The target is N utilization substance protein B from Metamycoplasma.

Target sequence: MEKKQIKDDFFNEDNEDFKLTEEEENKLAFIIRRYEKRTKFIFWIYQSELLEESLNASKLFDEVFLDQREYFAVKKIEKNYPIYKKLISSVLNPGWTYERVQPLLRAIMIYGIFEFSFNKKNVVINEMINITKIFVPGIYYKFLNKILDLISRILESKTYENKN

Starting minibinder: SVEEEVDKKLEMFKKQFKTLIEKLAEKNPKVDPKEAEKIFNEKIEKLKKKFSDPKQAKILMLLVEKLFFPLAEYYSK

This is the structural model for those sequences.
């Protein structure tokens, strides 16, 4: 892509459509503060997806400082990463591969599945929808909702079967 | 201060983008990492000027994050 087109395409936020009232700015600032910690993990997962490299807690720690909780969280995501990818792939429509999903959506989905392990599934889905609305243009939050809802049903179904 | 925290976070994003684009350039010789870094930094400075009120700090951070992903995606292809 040419330099001028890249610059124009990626700066829609600079046009009049991105001017906000003070009230809208305050609401967004509050929401952003709430999701700040989640978006850190999503950024790190996004980098792995974009570079097509395995998420590595030790390597990430060498590149950026991680506190103890962050290190443990990244390490758990790293360990379970293949399971998360399999879950996402298992609920995609026919003809869709994991790689066809844009890297940012993949990162939000992976983090969402990780958060399923310690938060209620509807709460996680709602939080991931809100993050998607902030960062991903258009109606992709509906696609995200469908994928995470299907995965949550799979996880609940397997729990019920194993107990019986 | 708010202004100091904003400046620190903006430098963090600039460093993160530089690191990412240098890694992408290692895999794709069509990527010019210095040019990509320059574009990102220029767009950050424009946003910083437009959203210079300390009350707008979180909105500025959001817009920088929103800039980061499409630009990184473009160079990843």
């Amino acid at each position: 892509m040419e330099k001028k087109q890249i610059k124009d395409d990626f700066f829609n936020e600079d046009n009049e459509d991105f001017k906000l009232t003070e009230e809208e700015e305050n609401k967004l600032a509050f929401i952003i503060r709430r999701y700040e910690k989640r978006t850190k993990f999503i950024f790190w997962i996004y980098q792995s997806e974009l570079l097509e490299e395995s998420l590595n807690a030790s390597k990430l720690f060498d590149e950026v400082f991680l506190d103890q909780r962050e290190y443990f969280a990244v390490k758990k995501i790293e360990k379970n990463y293949p399971i998360y990818k399999k879950l996402i792939s298992s609920v995609l429509n026919p003809g869709w591969t994991y790689e066809r999903v844009q890297p940012l959506l993949r990162a939000i989905m992976i983090y969402g599945i990780f958060e399923f392990s310690f938060n209620k599934k509807n709460v996680v889905i709602n939080e991931m929808i809100n993050i998607t609305k902030i960062f991903v243009p258009g109606i992709y939050y509906k696609f995200l909702n469908k994928i995470l809802d299907l995965i949550s049903r799979i996880l609940e179904s397997k729990t019920y079967e194993n107990k019986n | 201060s708010v202004e100091e925290e904003v400046d620190k976070k903006l430098e963090m994003f600039k460093k993160q983008f530089k690191t990412l684009i240098e890694k992408l350039a290692e895999k794709n010789p069509k990527v010019d990492p210095k040019e990509a870094e320059k574009i990102f930094n220029e767009k950050i400075e424009k946003l910083k000027k437009k959203f210079s009120d300390p009350k707008q700090a979180k909105i500025l951070m959001l817009l920088v994050e929103k800039l980061f992903f499409p630009l990184a995606e473009y160079y990843s292809k």

All structures here were predicted, and every verdict on binding was computed from them rather than measured.

The first trial put aspartate in place of Glu73, in the binder's third helix, and predicted binding was stronger. The glutamate had rested against the target's Pro103, whereas the aspartate lay against target Tyr46 and hydrogen-bonded to it. The shorter side chain seems to have put the same charge in a better spot for that bond. This became the working design.

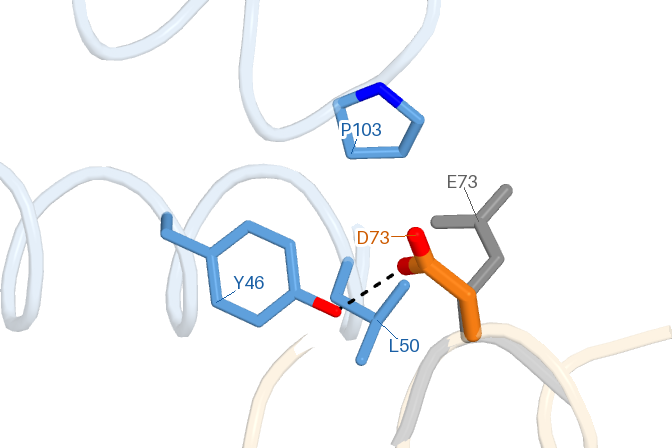
Aspartate in place of Glu73 near target Tyr46, Leu50 and Pro103, with the old side chain gray, the new one orange and target residues blue. The close-ups each come from a single predicted structure, whose polar contacts are dashed; the text counts only contacts that most of the models share.

The second trial combined methionine in place of Phe13, valine in place of Leu20, glycine in place of Lys43 and isoleucine in place of Phe69. Relative to the working design, the result was predicted to bind far better. In the first helix, Met13 stayed against target Phe43, while Val20 kept target Leu51 and traded Leu50 for Gln47. In the second, Gly43 gave up a salt bridge to target Asp14. In the third, Ile69 kept the phenylalanine's contacts with target Phe43, Tyr46, Leu104 and Phe135, including a backbone hydrogen bond to Tyr46.

Binder Gln16 also gained a hydrogen bond to target Gln47. Slimmer side chains may have let the helices settle more comfortably, but no single mutation could be credited. All four were carried forward.

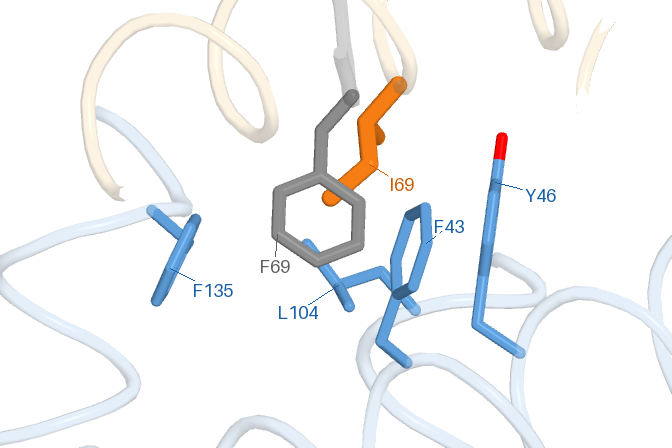
Isoleucine in place of Phe69, with target Phe43, Tyr46, Leu104 and Phe135.

Next, a binder carrying tyrosine in place of Glu35 underperformed the working design in predicted binding. This second-helix glutamate had formed a salt bridge with target Lys3, while the tyrosine only grazed target Lys4 and Ile6. Binder Gln16 lost its hydrogen bond too. An acid probably suits this lysine-rich stretch of the target better than a neutral ring, and Glu35 stayed.

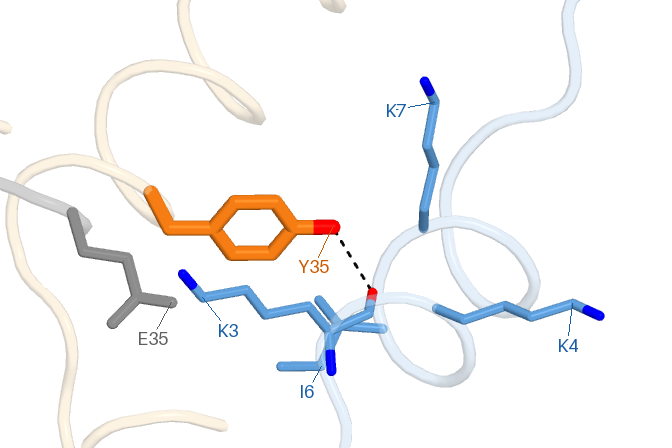
Tyrosine in place of Glu35, with target Lys3, Lys4, Ile6 and Lys7.

Taken on its own, tryptophan in place of Tyr74 appeared to disfavor binding in the prediction. Near the end of the third helix, it kept the tyrosine's contacts with target Glu2, Lys3 and Ile6 and also reached Met1. However, binder Glu35 and Ile39 lost their packing against target Lys3 and Lys7, and the Gln16 hydrogen bond disappeared. The bigger ring may have nudged its neighbors off the target, and it was dropped.

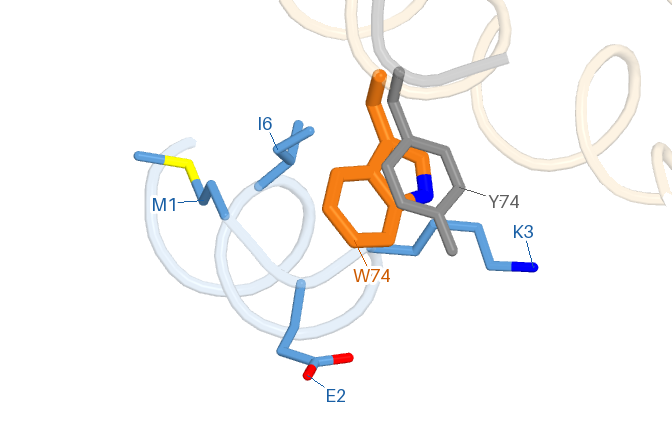
Tryptophan in place of Tyr74, with target Met1, Glu2, Lys3 and Ile6.

The fifth trial put glutamate in place of Val20, and its predicted binding stood far below the working design's. Valine had nestled against target Gln47 and Leu51, but the variant could not be placed on the target with confidence. Both leucine and valine had been accommodated here, so the likely problem was the cost of stripping water from a charge on a largely nonpolar surface. Val20 remained.

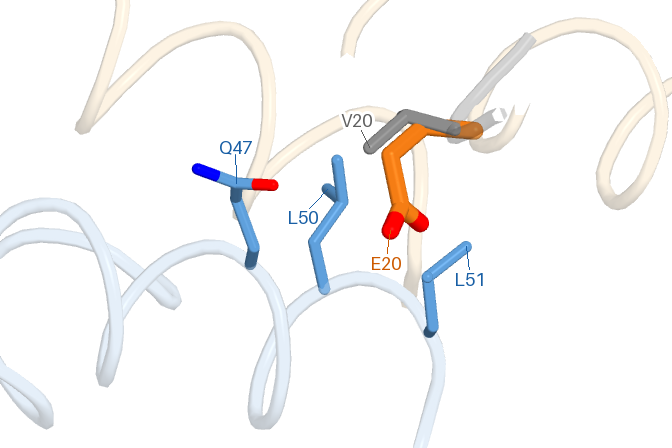
Glutamate in place of Val20, laid onto the earlier design's pose, with target Gln47, Leu50 and Leu51.

With glutamine in place of Phe68, predicted binding was far weaker. The third-helix phenylalanine had packed against target Phe43, and without it no reliable pose emerged. A polar amide is probably a poor substitute for a broad, water-repelling ring beside another aromatic. The working design kept Phe68.

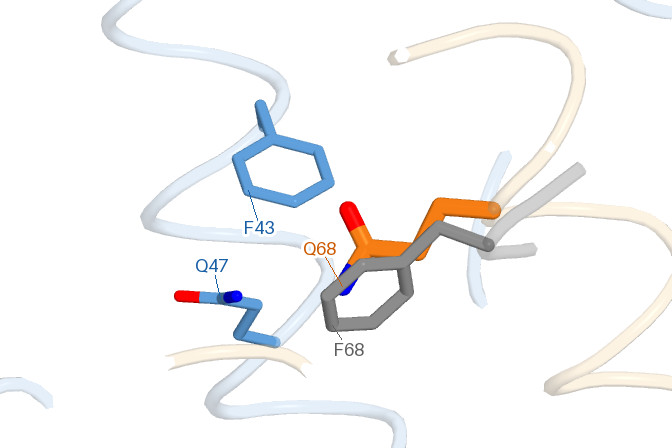
Glutamine in place of Phe68, with target Phe43 and Gln47.

The seventh trial brought arginine in place of Lys23, tryptophan in place of Ile69, lysine in place of Tyr74 and phenylalanine in place of Tyr75. Relative to the working design, this variant was expected to bind far worse, and its position on the target was uncertain. Tryptophan may have been too large for the hydrophobic site that had held phenylalanine and isoleucine. Lys74 also brought positive charge to a position that had touched target Lys3. The causes could not be separated, and the set was discarded.

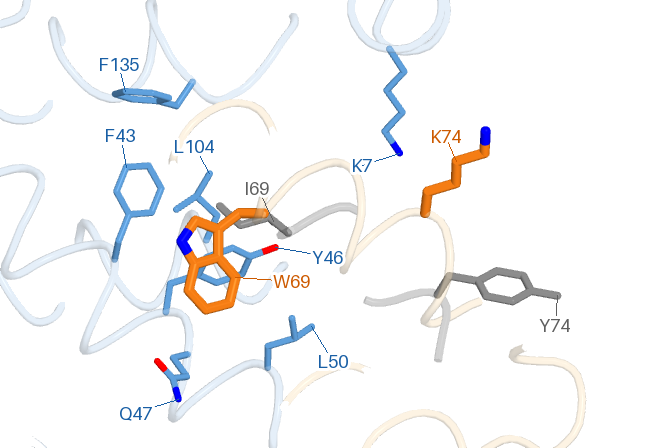
Tryptophan in place of Ile69 and lysine in place of Tyr74, with target Lys7, Phe43, Tyr46, Gln47, Leu50, Leu104 and Phe135.

A binder carrying leucine in place of Lys23, arginine in place of Phe51, alanine in place of Leu67 and tyrosine in place of Phe68 fell far short of the working design in predicted binding. It too lacked a dependable pose. Leucine could not reproduce Lys23's salt bridge to target Glu53. The other mutations added charge, removed bulk or added a hydroxyl where the binder had met target Phe18, Phe10 and Phe43, respectively. Any of these could have contributed, and none was kept.

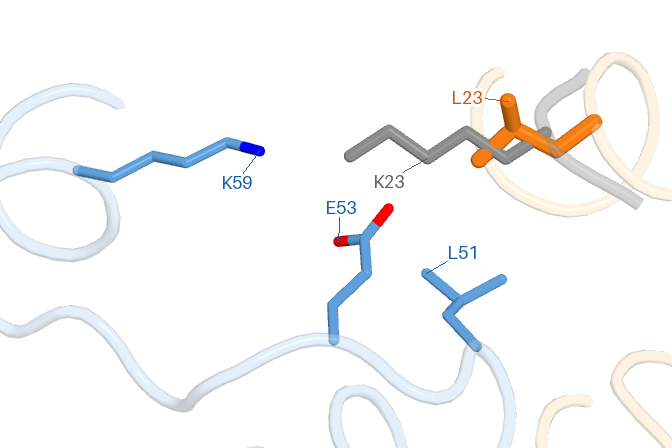
Leucine in place of Lys23, laid onto the earlier design's pose, with target Leu51, Glu53 and Lys59.

By itself, serine in place of Lys58 appeared to favor binding in the model. Early in the third helix, the lysine had formed a salt bridge with target Glu36 while lying against the positively charged Arg33. Serine sat against target Ile32 instead. Meanwhile, binder Leu63 gained contact with target Asp17, and binder Lys66 formed a salt bridge with it. A small residue may have let the helix seat better, outweighing the lost charge pair. Ser58 joined the working design.

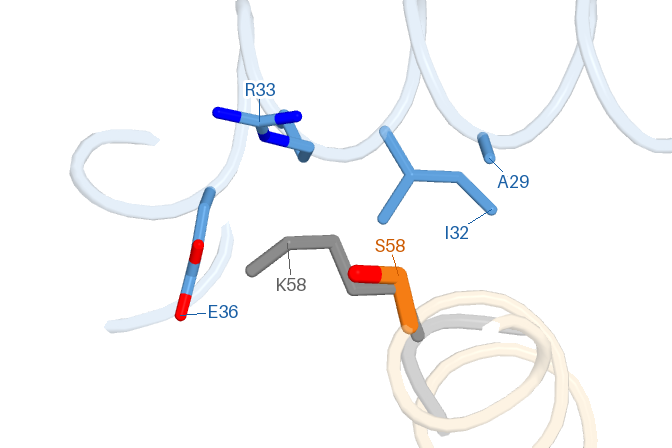
Serine in place of Lys58, with target Ala29, Ile32, Arg33 and Glu36.

The tenth trial put glutamate in place of Pro70, and predicted binding stood about level with the working design's. The third-helix proline had only brushed target Ile6, and the glutamate found no lasting partner. Binder Ser58 gained a hydrogen bond to target Arg33, while the second helix lost some packing. Position 70 seemed to contribute little directly, and the proline stayed.

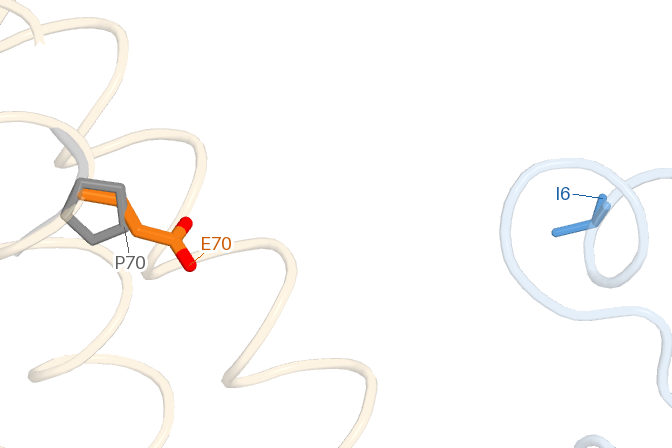
Glutamate in place of Pro70, with target Ile6.

With arginine in place of Lys23, this time alone, predicted binding was about the same. Both first-helix residues lay against target Leu51, formed a salt bridge with Glu53 and sat near the like-charged Lys59. Either long, positive side chain could evidently do the job, which suggested that the seventh trial's trouble came from its other mutations. Lys23 was retained.

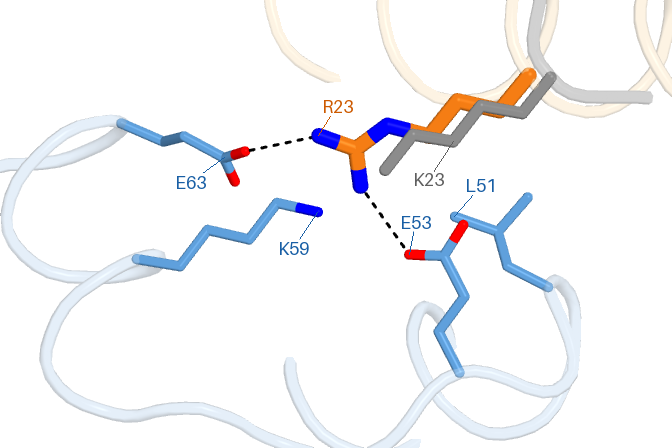
Arginine in place of Lys23, with target Leu51, Glu53, Lys59 and Glu63.

Relative to the working design, histidine in place of Glu42 was predicted to bind far worse. The second-helix glutamate had formed a salt bridge with target Lys7, whereas the mostly neutral histidine leaned on target Phe11. Binder Leu47 also lost contact with target Phe10 and Phe11, and the Gln16 hydrogen bond was gone. The charge pair may have held this helix in position for the nearby packing, and Glu42 stayed.

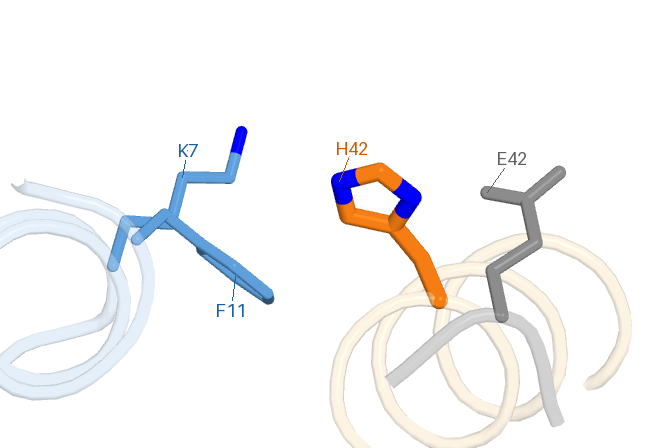
Histidine in place of Glu42, with target Lys7 and Phe11.

The binder carrying isoleucine in place of Phe51, in the loop before the third helix, greatly underperformed the working design in predicted binding. Both residues touched target Phe18, so that contact alone did not explain the drop. Nearby, binder Ile59 lost target Glu25, and binder Leu63 lost target Asp17 and Phe18. The flat ring may have supported this corner of the interface in a way a branched side chain could not. The mutation was set aside.

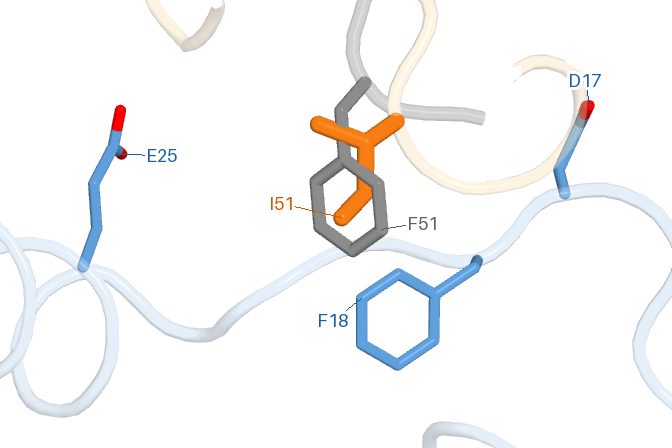
Isoleucine in place of Phe51, with target Asp17, Phe18 and Glu25.

Taken together, methionine in place of Leu62 and methionine in place of Glu65 appeared to favor binding in the prediction. Both sat mid-way along the third helix. Met62 kept the leucine's contacts with target Ile32, Ile134 and Phe135 but lost Leu28. Glu65 had touched target Phe43, and Met65 extended that contact to Thr39 and Phe135. Replacing a charge with a flexible, nonpolar chain plausibly suited this aromatic patch, although neither mutation was tested alone. Both entered the working design.

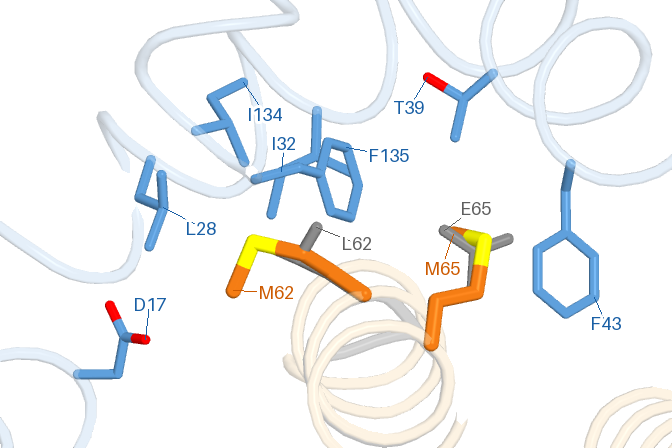
Methionines in place of Leu62 and Glu65, with target Asp17, Leu28, Ile32, Thr39, Phe43, Ile134 and Phe135.

The fifteenth trial combined lysine in place of Glu35, glutamine in place of Ala57, phenylalanine in place of Met65 and glutamate in place of Asp73. Its predicted binding stood far below the working design's. Lys35 turned the salt bridge with target Lys3 into a meeting of like charges. Position 57 had no steady contact either way, Phe65 touched the same residues as methionine, and Glu73 kept the hydrogen bond to target Tyr46. Binder Lys9 also lost a salt bridge to target Glu36. The charge reversal was a natural suspect but was not isolated, and the set was rejected.

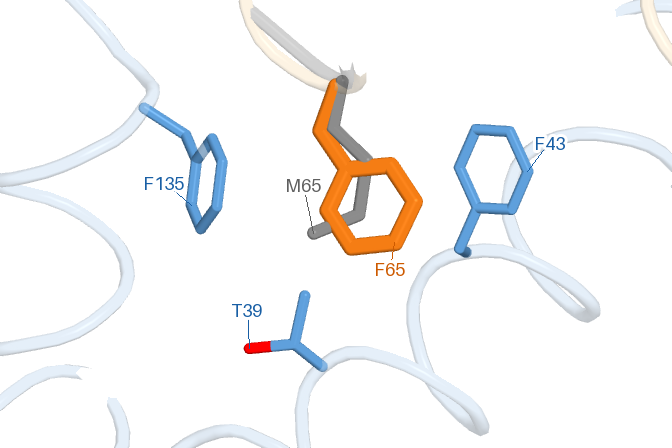
Phenylalanine in place of Met65, with target Thr39, Phe43 and Phe135.

The best design overall came from the fourteenth trial. It carried Met13, Val20, Gly43, Ser58, Met62, Met65, Ile69 and Asp73, had a confidently modelled interface, and was predicted to bind far better than the starting binder.

Final sequence: SVEEEVDKKLEMMKKQFKTVIEKLAEKNPKVDPKEAEKIFNEGIEKLKKKFSDPKQASILMMLVMKLFIPLADYYSK

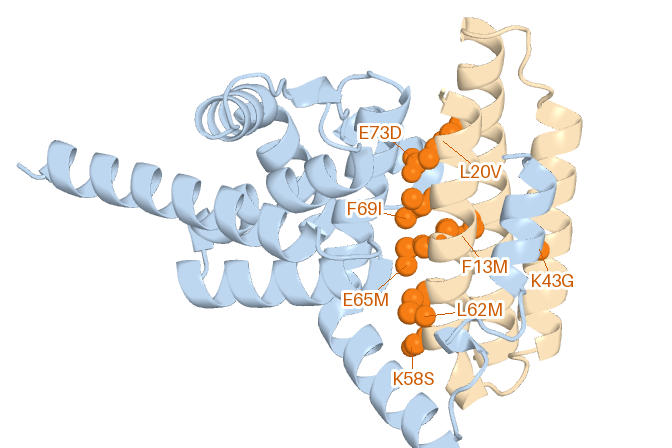
The final complex, with the target pale blue, the binder pale orange and side chains that differ from the start shown as orange spheres.

For this target, the predictions favor a nonpolar center built on the binder's third helix. Met62, Met65, Phe68 and Ile69 covered the surface formed by target Ile32, Phe43, Tyr46, Leu104, Ile134 and Phe135. On its flanks, they favor a modest hydrophobic residue at binder position 20 against target Leu51, and phenylalanine at position 51 against target Phe18.

Around that center, they favor acids at binder positions 35 and 42 facing target Lys3 and Lys7, and lysine or arginine at 23 facing target Glu53. Short side chains did well at 58, where serine met target Ile32, and at 73, where aspartate bonded to target Tyr46. The predictions argue against a charge at 20, a polar amide at 68, isoleucine at 51, tryptophan at 74, and giving up either acid opposite the target's lysines.